# Fitting a nanobody to a mushroom Costars protein

The surface covered by the binder in this run was a patchwork of helices and loops, with oily side chains lying among charged and polar ones. It belonged to a Costars domain-containing protein from the Agaricales, and the sequence used may be just one domain of that protein.

Target: MRWRFEVRVRTLFLLQMSLNTAHEIEILKNAIKDNGTTGSDGKKSVAYGILFDKTANTLEALNGTLRAAKRQKKVAFDAELLMMPRDKDVQVTLLED

The binder was a nanobody of 121 residues, with three variable loops called CDR1, CDR2 and CDR3.

Starting design: QVQLVESGGGLVQAGGSLRLSCAASGYTSSVDAMGWFRQAPGKEREGVAAMLSRSGSTLYADSVKGRFTISRDKGKNTVYLQMDSLKPEDTATYYCAAIYLTPSLRLSYQWGQGTQVTVSS

Structure prediction before any mutation:
């Protein structure tokens, strides 16, 4: 069966996401803890723009790591797709330490 | 956001070669993959090749596999499509695309303006 090009691209992404994701998610969580502020609910949040800048040298694909962490319910953010500079102020909240 | 500028299109005889370039600028570190798509008149746009930004992994449409090669210039945010053994059916407008994977696992695209490739018999 011949799959559509877009399905094959998604499949390759999903395979890539399963590799080294745990380590990258820990880097992300530490960046949120180190650079965020604590809200009234006790959870740390940080602006996407700050994460973008602070992880530039430690995460090759910040949006991939954010996507994996959100899927695992470890972070929350209110956007379908995060893009700079449009979304620099979108808050990324750490749900699970 | 990114800006994408394609170049390298033109007229070539069947069996010939062309190399397309796509210069990306802006917030390129947020892009999950770069790709080449094409659209012939009266047809739907179709994927040709893609390269994942993180791993460099590539894939190709079956119709171009073995003839086309996607590559990139690591320090310059430029992606290339080397097209060899061109056929008249490769005639199309070729678009560079920045590809994003959303949290809902759908693909989202930003497109260049396109460059025309015409292969004469």

All structures and binding effects here came from computation, not from measurement. A script chose the swaps, building each mutant on the best design so far. Residues are numbered sequentially along each chain, without an antibody numbering scheme, and swaps always refer to the binder.

## The three binding loops

The starting design could not be placed reliably on the target, so none of its residues had dependable contacts. The first mutant, S57P, replaced a CDR2 serine with a rigid proline. It was predicted to be harmless, but the binder's position stayed uncertain and the swap was dropped.

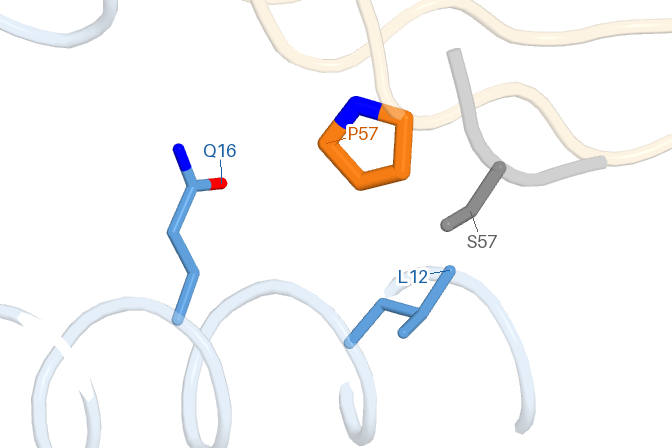
S57P near target L12 and Q16, with the old side chain in gray, the new one in orange and target residues in blue. Each close-up shows one of several predicted models, with close polar atoms joined by dashes; the description keeps to bonds found in a majority of the models.

A33W+T102Y+L107Y put aromatic rings into CDR1 and CDR3. This combination was predicted to be harmful. No clear binding mode emerged, leaving no contacts to explain the decline.

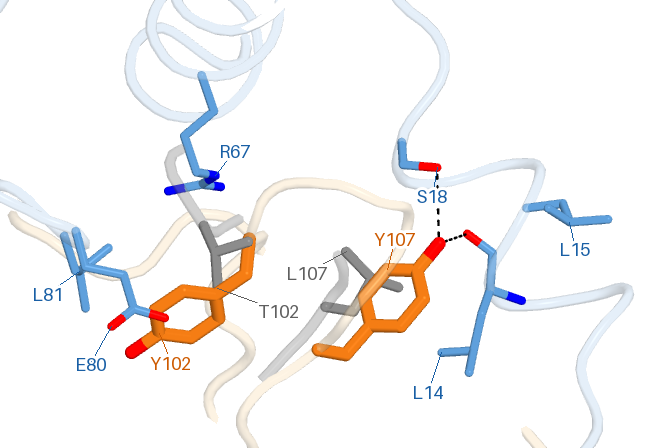
L107Y and T102Y near target L14, R67, E80 and L81, with the old binder overlaid on the new pose.

A33G+S57T+T102A trimmed side chains in CDR1 and CDR3 and added a methyl group in CDR2. The prediction hardly moved. The binder still lacked a settled position, and the starting design stayed in place.

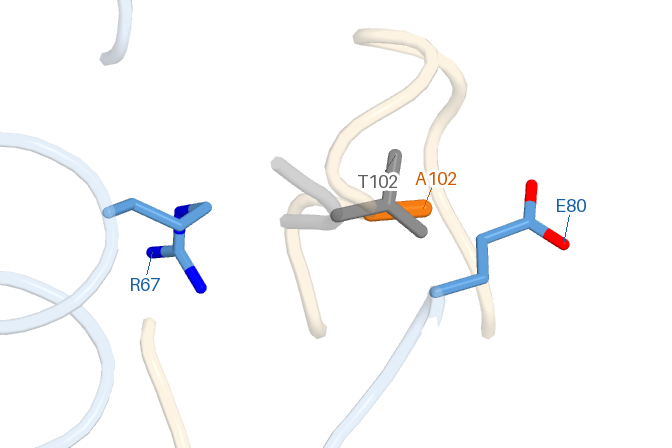
T102A beside target R67 and E80.

D32N+R54G+S108E removed a negative charge from CDR1 and a positive one from CDR2, while adding an acid to CDR3. The set came out as harmless in the prediction, though it did nothing to define the docking and was not kept.

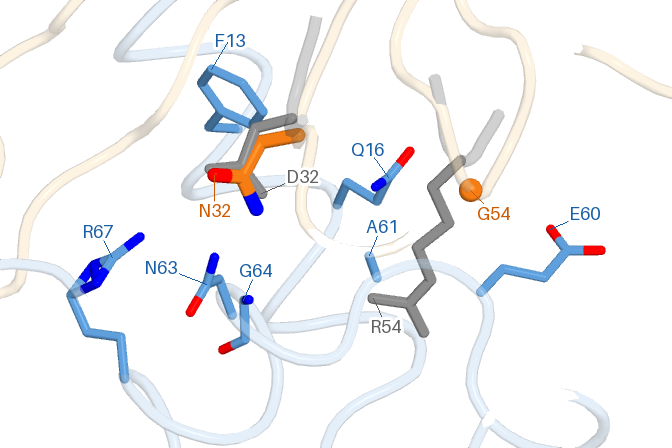
R54G and D32N among target F13, Q16, E60, N63 and R67.

L52W+L101R+Y109R enlarged a CDR2 leucine and turned two hydrophobic CDR3 residues into arginines. The predicted effect was harmful. With the placement still unreliable, the loss could not be traced to any one swap.

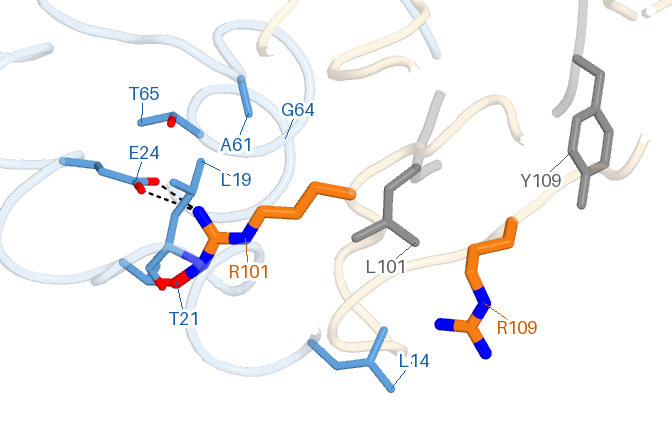
L101R and Y109R near target L14, L19, E24 and T65.

L107W exchanged a CDR3 leucine for the bulkiest side chain available. It was predicted to be harmful, and the pose remained doubtful. Tyrosine here had also been part of a poorer mutant, so this position may have had little room for a ring.

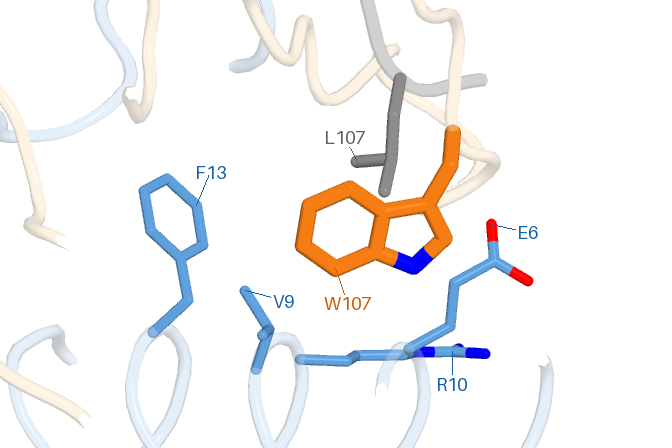
L107W beside target E6, V9, R10 and F13.

D32N+Y100T+P103R neutralized the CDR1 aspartate and replaced a tyrosine and a proline in CDR3. These swaps were predicted to make little difference. They yielded no trustworthy interface and were left behind.

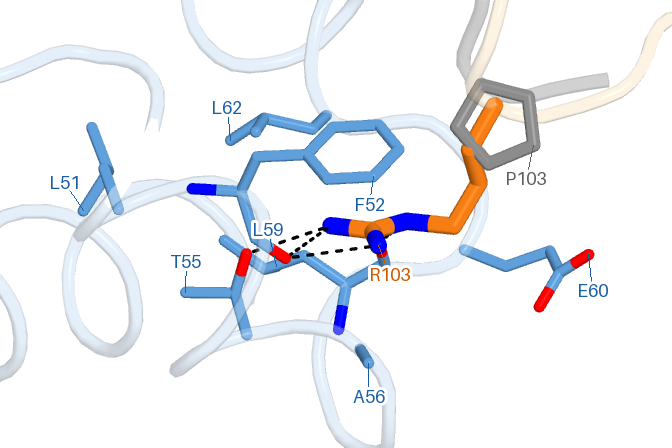
P103R near target F52, A56, L59 and E60, with the old binder overlaid on the new pose.

## CDR1, CDR2 and the surface opposite

Y27K traded an aromatic CDR1 residue, with no established partner, for a flexible lysine. It was predicted to be harmless and was not adopted. Because neither version docked convincingly, this said little about the tyrosine's value in a defined complex.

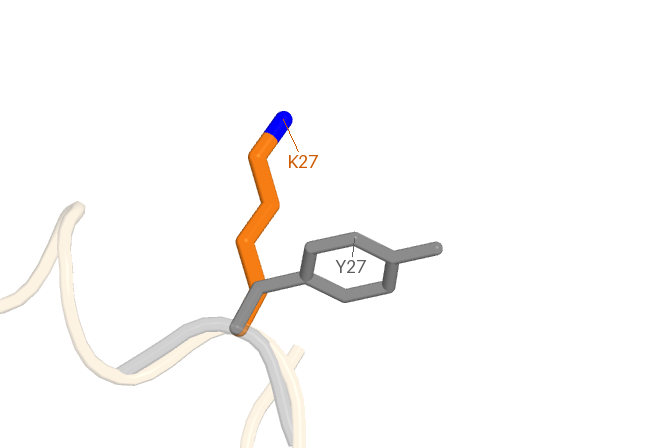
Y27K, with the old binder overlaid on the new pose and no target residue close enough to draw.

S30G+S53V+L59V changed one serine in CDR1, along with a serine and a leucine in CDR2, all without known contacts. Together they were predicted to be helpful, and the mutant became the best design so far.

The binder now had a credible pose. The backbone of its G30 hydrogen-bonded to target N63, its V53 rested against target E60 and A61, and its V59 sat on target F5, R8 and L12. Glycine may have let CDR1 bend toward the target, while the compact valines may have supplied a close hydrophobic fit. Their separate contributions were unknown.

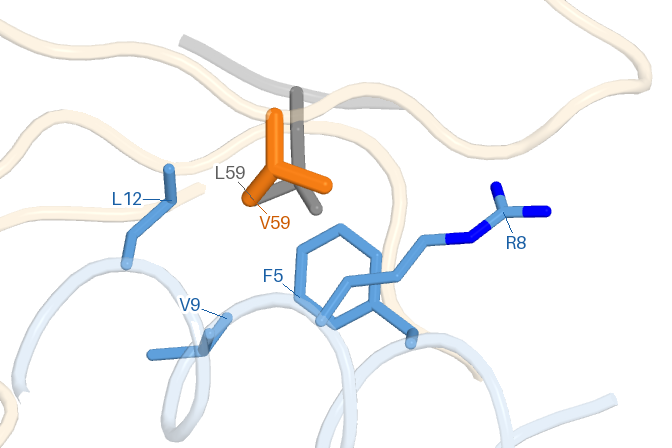
L59V beside target F5, R8, V9 and L12.

A33I+S55W+P103Y enlarged a residue in each loop. Binder A33 had touched target F13, S55 had leaned on and hydrogen-bonded to target Q16, and P103 had rested against target E80. The trio was predicted to be helpful and was carried forward.

Binder I33 reached target V9 as well as F13, and W55 spread across target F13, Q16, M17 and N20. Binder Y103 lay against target K70 and E80, forming a backbone-to-backbone hydrogen bond with the latter. Nearby, binder S57 picked up a hydrogen bond to target Q16, while L107 lost touch with target V9 and F13. Broader coverage of the oily helix face plausibly contributed, although no swap was tested alone.

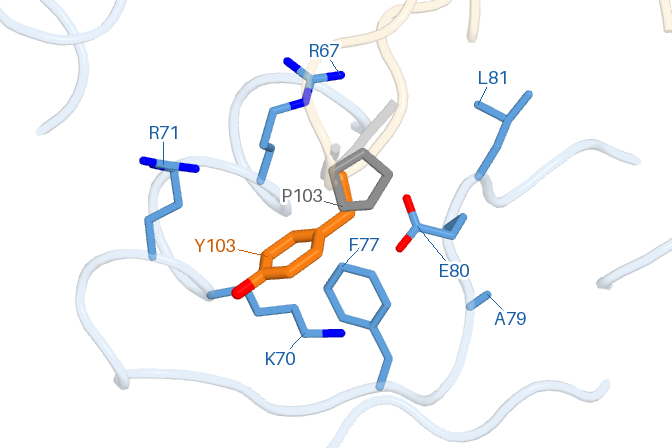
P103Y among target R67, K70, R71, E80 and L81.

## The tip of CDR3

Y100F removed the hydroxyl from a binder ring that lay on target L81 and M83. This small change was predicted to be helpful, and it was kept. The phenylalanine touched the same partners, so the contacts alone did not explain the gain. A likely reason is that leucine and methionine offer a hydroxyl little in return for the water it gives up.

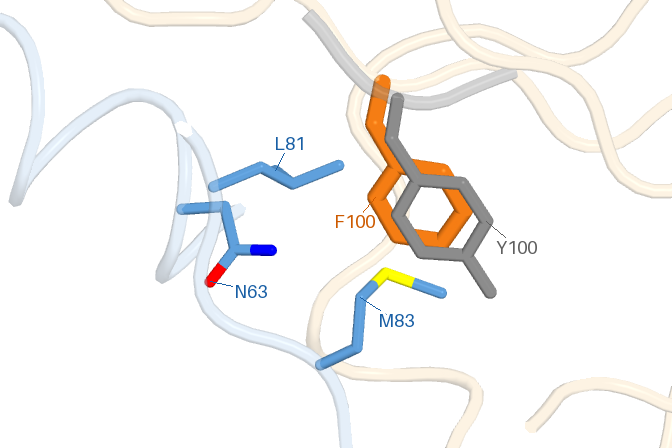
Y100F beside target N63, L81 and M83.

F100I+T102S+L105I altered a stretch of CDR3. Binder F100 had covered target L81 and M83, T102 had touched target L81 and hydrogen-bonded through its backbone to target R67, and L105 had met target L14. The prediction was severely harmful, and the binder no longer held a dependable pose. Losing the ring and the threonine's methyl group may have undermined the fit around target L81, but the swap at 105 could also have been responsible.

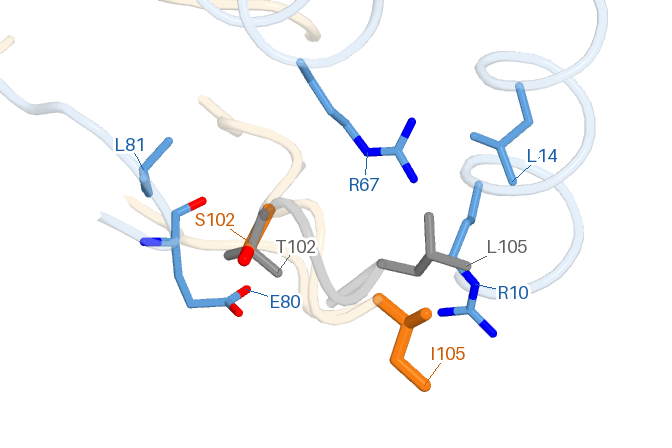
L105I and T102S near target R10, L14, R67, E80 and L81, with the mutant overlaid on the earlier design's pose.

L105N replaced the leucine touching target L14 with a polar residue of similar size. It was predicted to be very helpful and joined the best design so far.

The asparagine gave up that oily contact and hydrogen-bonded to target R67, whose guanidinium group is a natural donor for an amide oxygen. Binder F100 also gained contact with target N63, and the backbone of Y103 formed a hydrogen bond to target R71. One well-placed polar group seems to have helped seat the whole loop.

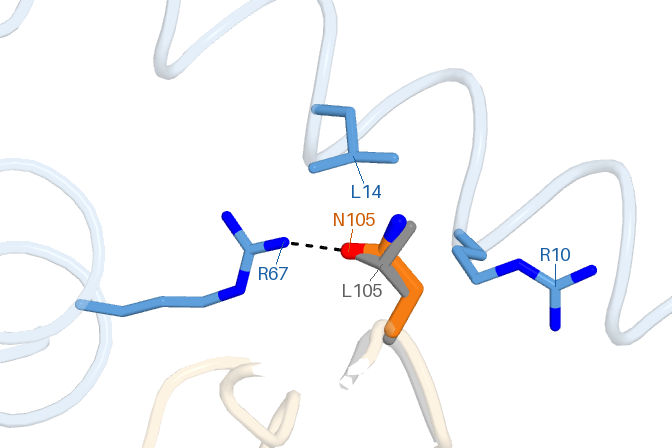
L105N beside target R10, L14 and R67.

A50L+S57N+N105L combined two CDR2 swaps with a return to leucine at 105. Binder A50 had touched target F5 and V9, while S57 and N105 had hydrogen-bonded to target Q16 and R67, respectively. This mutant was predicted to be strongly harmful.

Binder L50 kept the alanine's partners, N57 merely rested against target L12 and Q16, and L105 went back to target L14. Both hydrogen bonds were gone. Binder D32 gained a salt bridge to target R67, but K65 came close to the like-charged target R8. Given the previous result, losing N105 probably accounted for part of the damage.

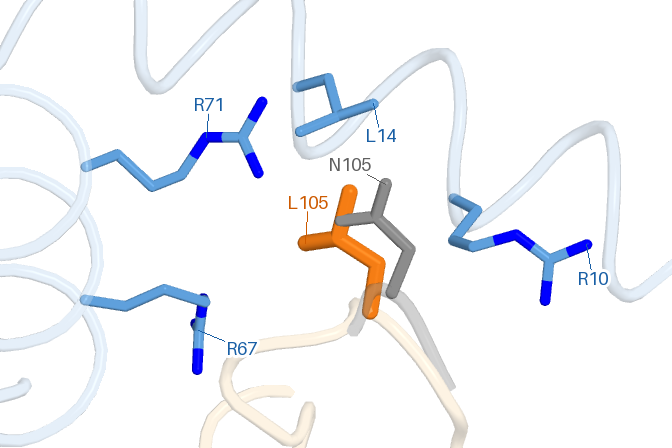
N105L among target R10, L14, R67 and R71.

## CDR3 and its surroundings

Y109A removed a binder ring that only grazed target E6. The swap was predicted to be very harmful. The alanine made no lasting target contact, and the losses spread along CDR3: F100 left target N63, T102 left target E80, and Y103 lost a backbone hydrogen bond to that glutamate. The tyrosine probably braced the loop from within the binder.

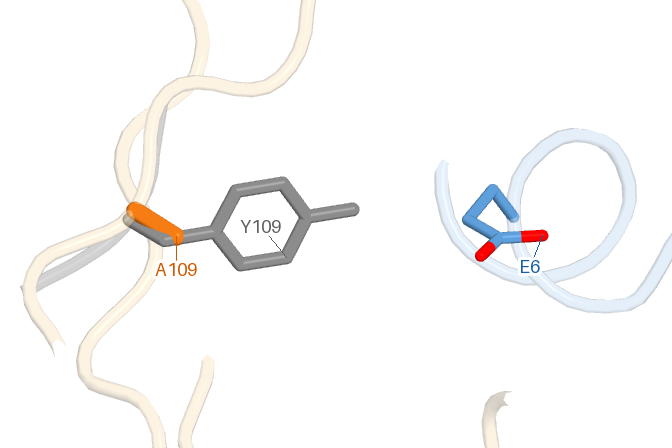
Y109A near target E6.

V31I+S108D+Y109G changed binder residues at the fringe of the interface, which had brushed target A61, L81 and E6, respectively. The predicted harm was large, and the pose became unreliable. Removing Y109 again was the obvious suspect, since arginine, alanine and glycine there had all appeared in poorer mutants, but the other swaps may have added to it.

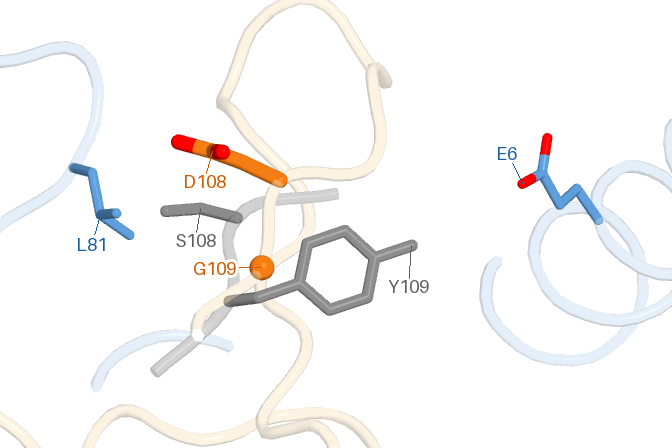
S108D and Y109G near target E6 and L81.

D32E+S57T+F100Y made a conservative swap in each loop. Binder D32 had touched target F13 and hydrogen-bonded to the backbone of target G64. Binder S57 had bonded to target Q16, and F100 had contacted target N63, L81 and M83. The combination was predicted to be highly harmful.

Binder E32 kept the aspartate's contacts, reached target N63 and added a salt bridge to target R67, while T57 retained its hydrogen bond. However, binder Y100 lost target N63, T102 lost its backbone bond to target R67, and D62 lost a salt bridge to target R8. The restored hydroxyl at 100 probably hurt, and the longer acid may have disturbed the arrangement around the target's R67.

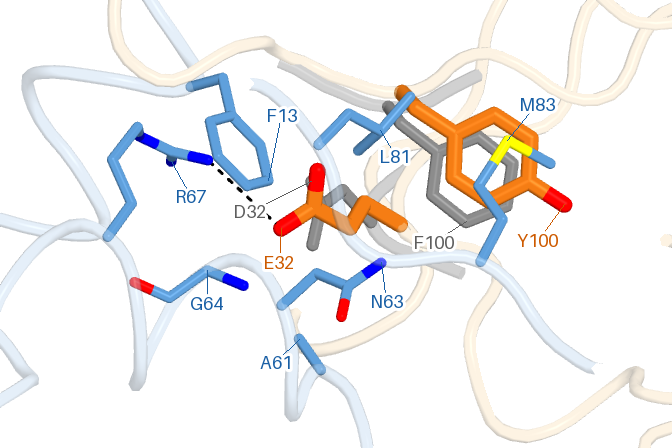
D32E and F100Y among target F13, N63, G64, R67, L81 and M83.

S104G removed a binder serine that had hydrogen-bonded to target E80 through both backbone and side chain. It was predicted to be harmful by a wide margin. The glycine held no stable target contact, binder Y103 lost a backbone bond to target E80, and F100 slipped off target N63. The serine likely pinned the loop to the glutamate, a job that flexible glycine, lacking a hydroxyl, could not do.

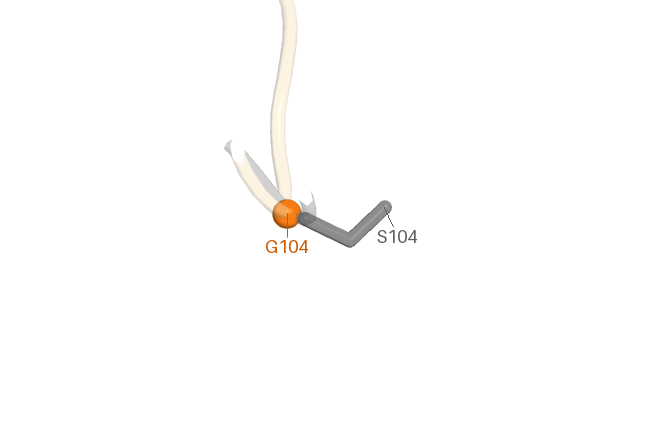
S104G, with the old binder overlaid on the new pose and no target residue close enough to draw.

## What the target wants from a binder

The best design overall carried S30G+A33I+S53V+S55W+L59V+Y100F+P103Y+L105N. It was predicted to be far better than the start, with a confidently modelled interface.

Final design: QVQLVESGGGLVQAGGSLRLSCAASGYTSGVDIMGWFRQAPGKEREGVAAMLVRWGSTVYADSVKGRFTISRDKGKNTVYLQMDSLKPEDTATYYCAAIFLTYSNRLSYQWGQGTQVTVSS

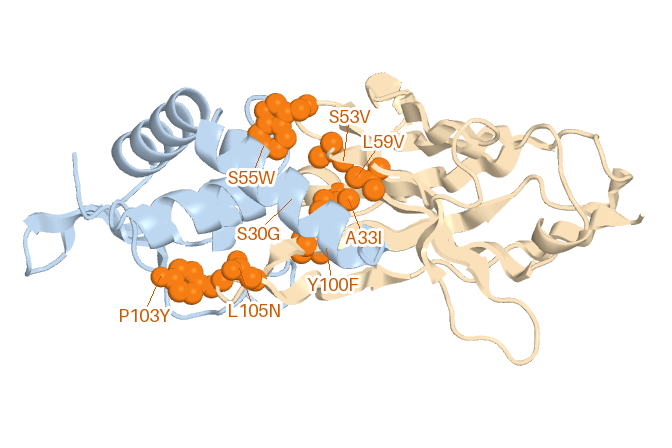
The whole final complex, with the target in pale blue, the binder in pale orange and side chains that differ from the start as orange spheres.

The predictions favored hydrophobic cover for the target helix bearing F5, V9, L12 and F13. Binder I33, A50, L52, W55 and V59 supplied it, though none was tested alone. Polar contacts bordered this patch, including binder S57 with target Q16, and salt bridges from binder D62, R54 and R72 to target R8, E24 and E60, respectively.

The clearest predicted preferences were in the binder's CDR3: phenylalanine at 100 against target L81 and M83, serine at 104 to bond with target E80, and asparagine at 105 to bond with target R67. Tyrosine was favored at 109, apparently as a support for the loop.

The predictions argued against a hydroxyl on the ring at 100, glycine at 104, leucine at 105 and stripping the ring from 109. Aromatic bulk at 107 also fared poorly, though only before the pose was defined. Finally, a new salt bridge to target R67 did not rescue mutants that gave up existing hydrogen bonds to it.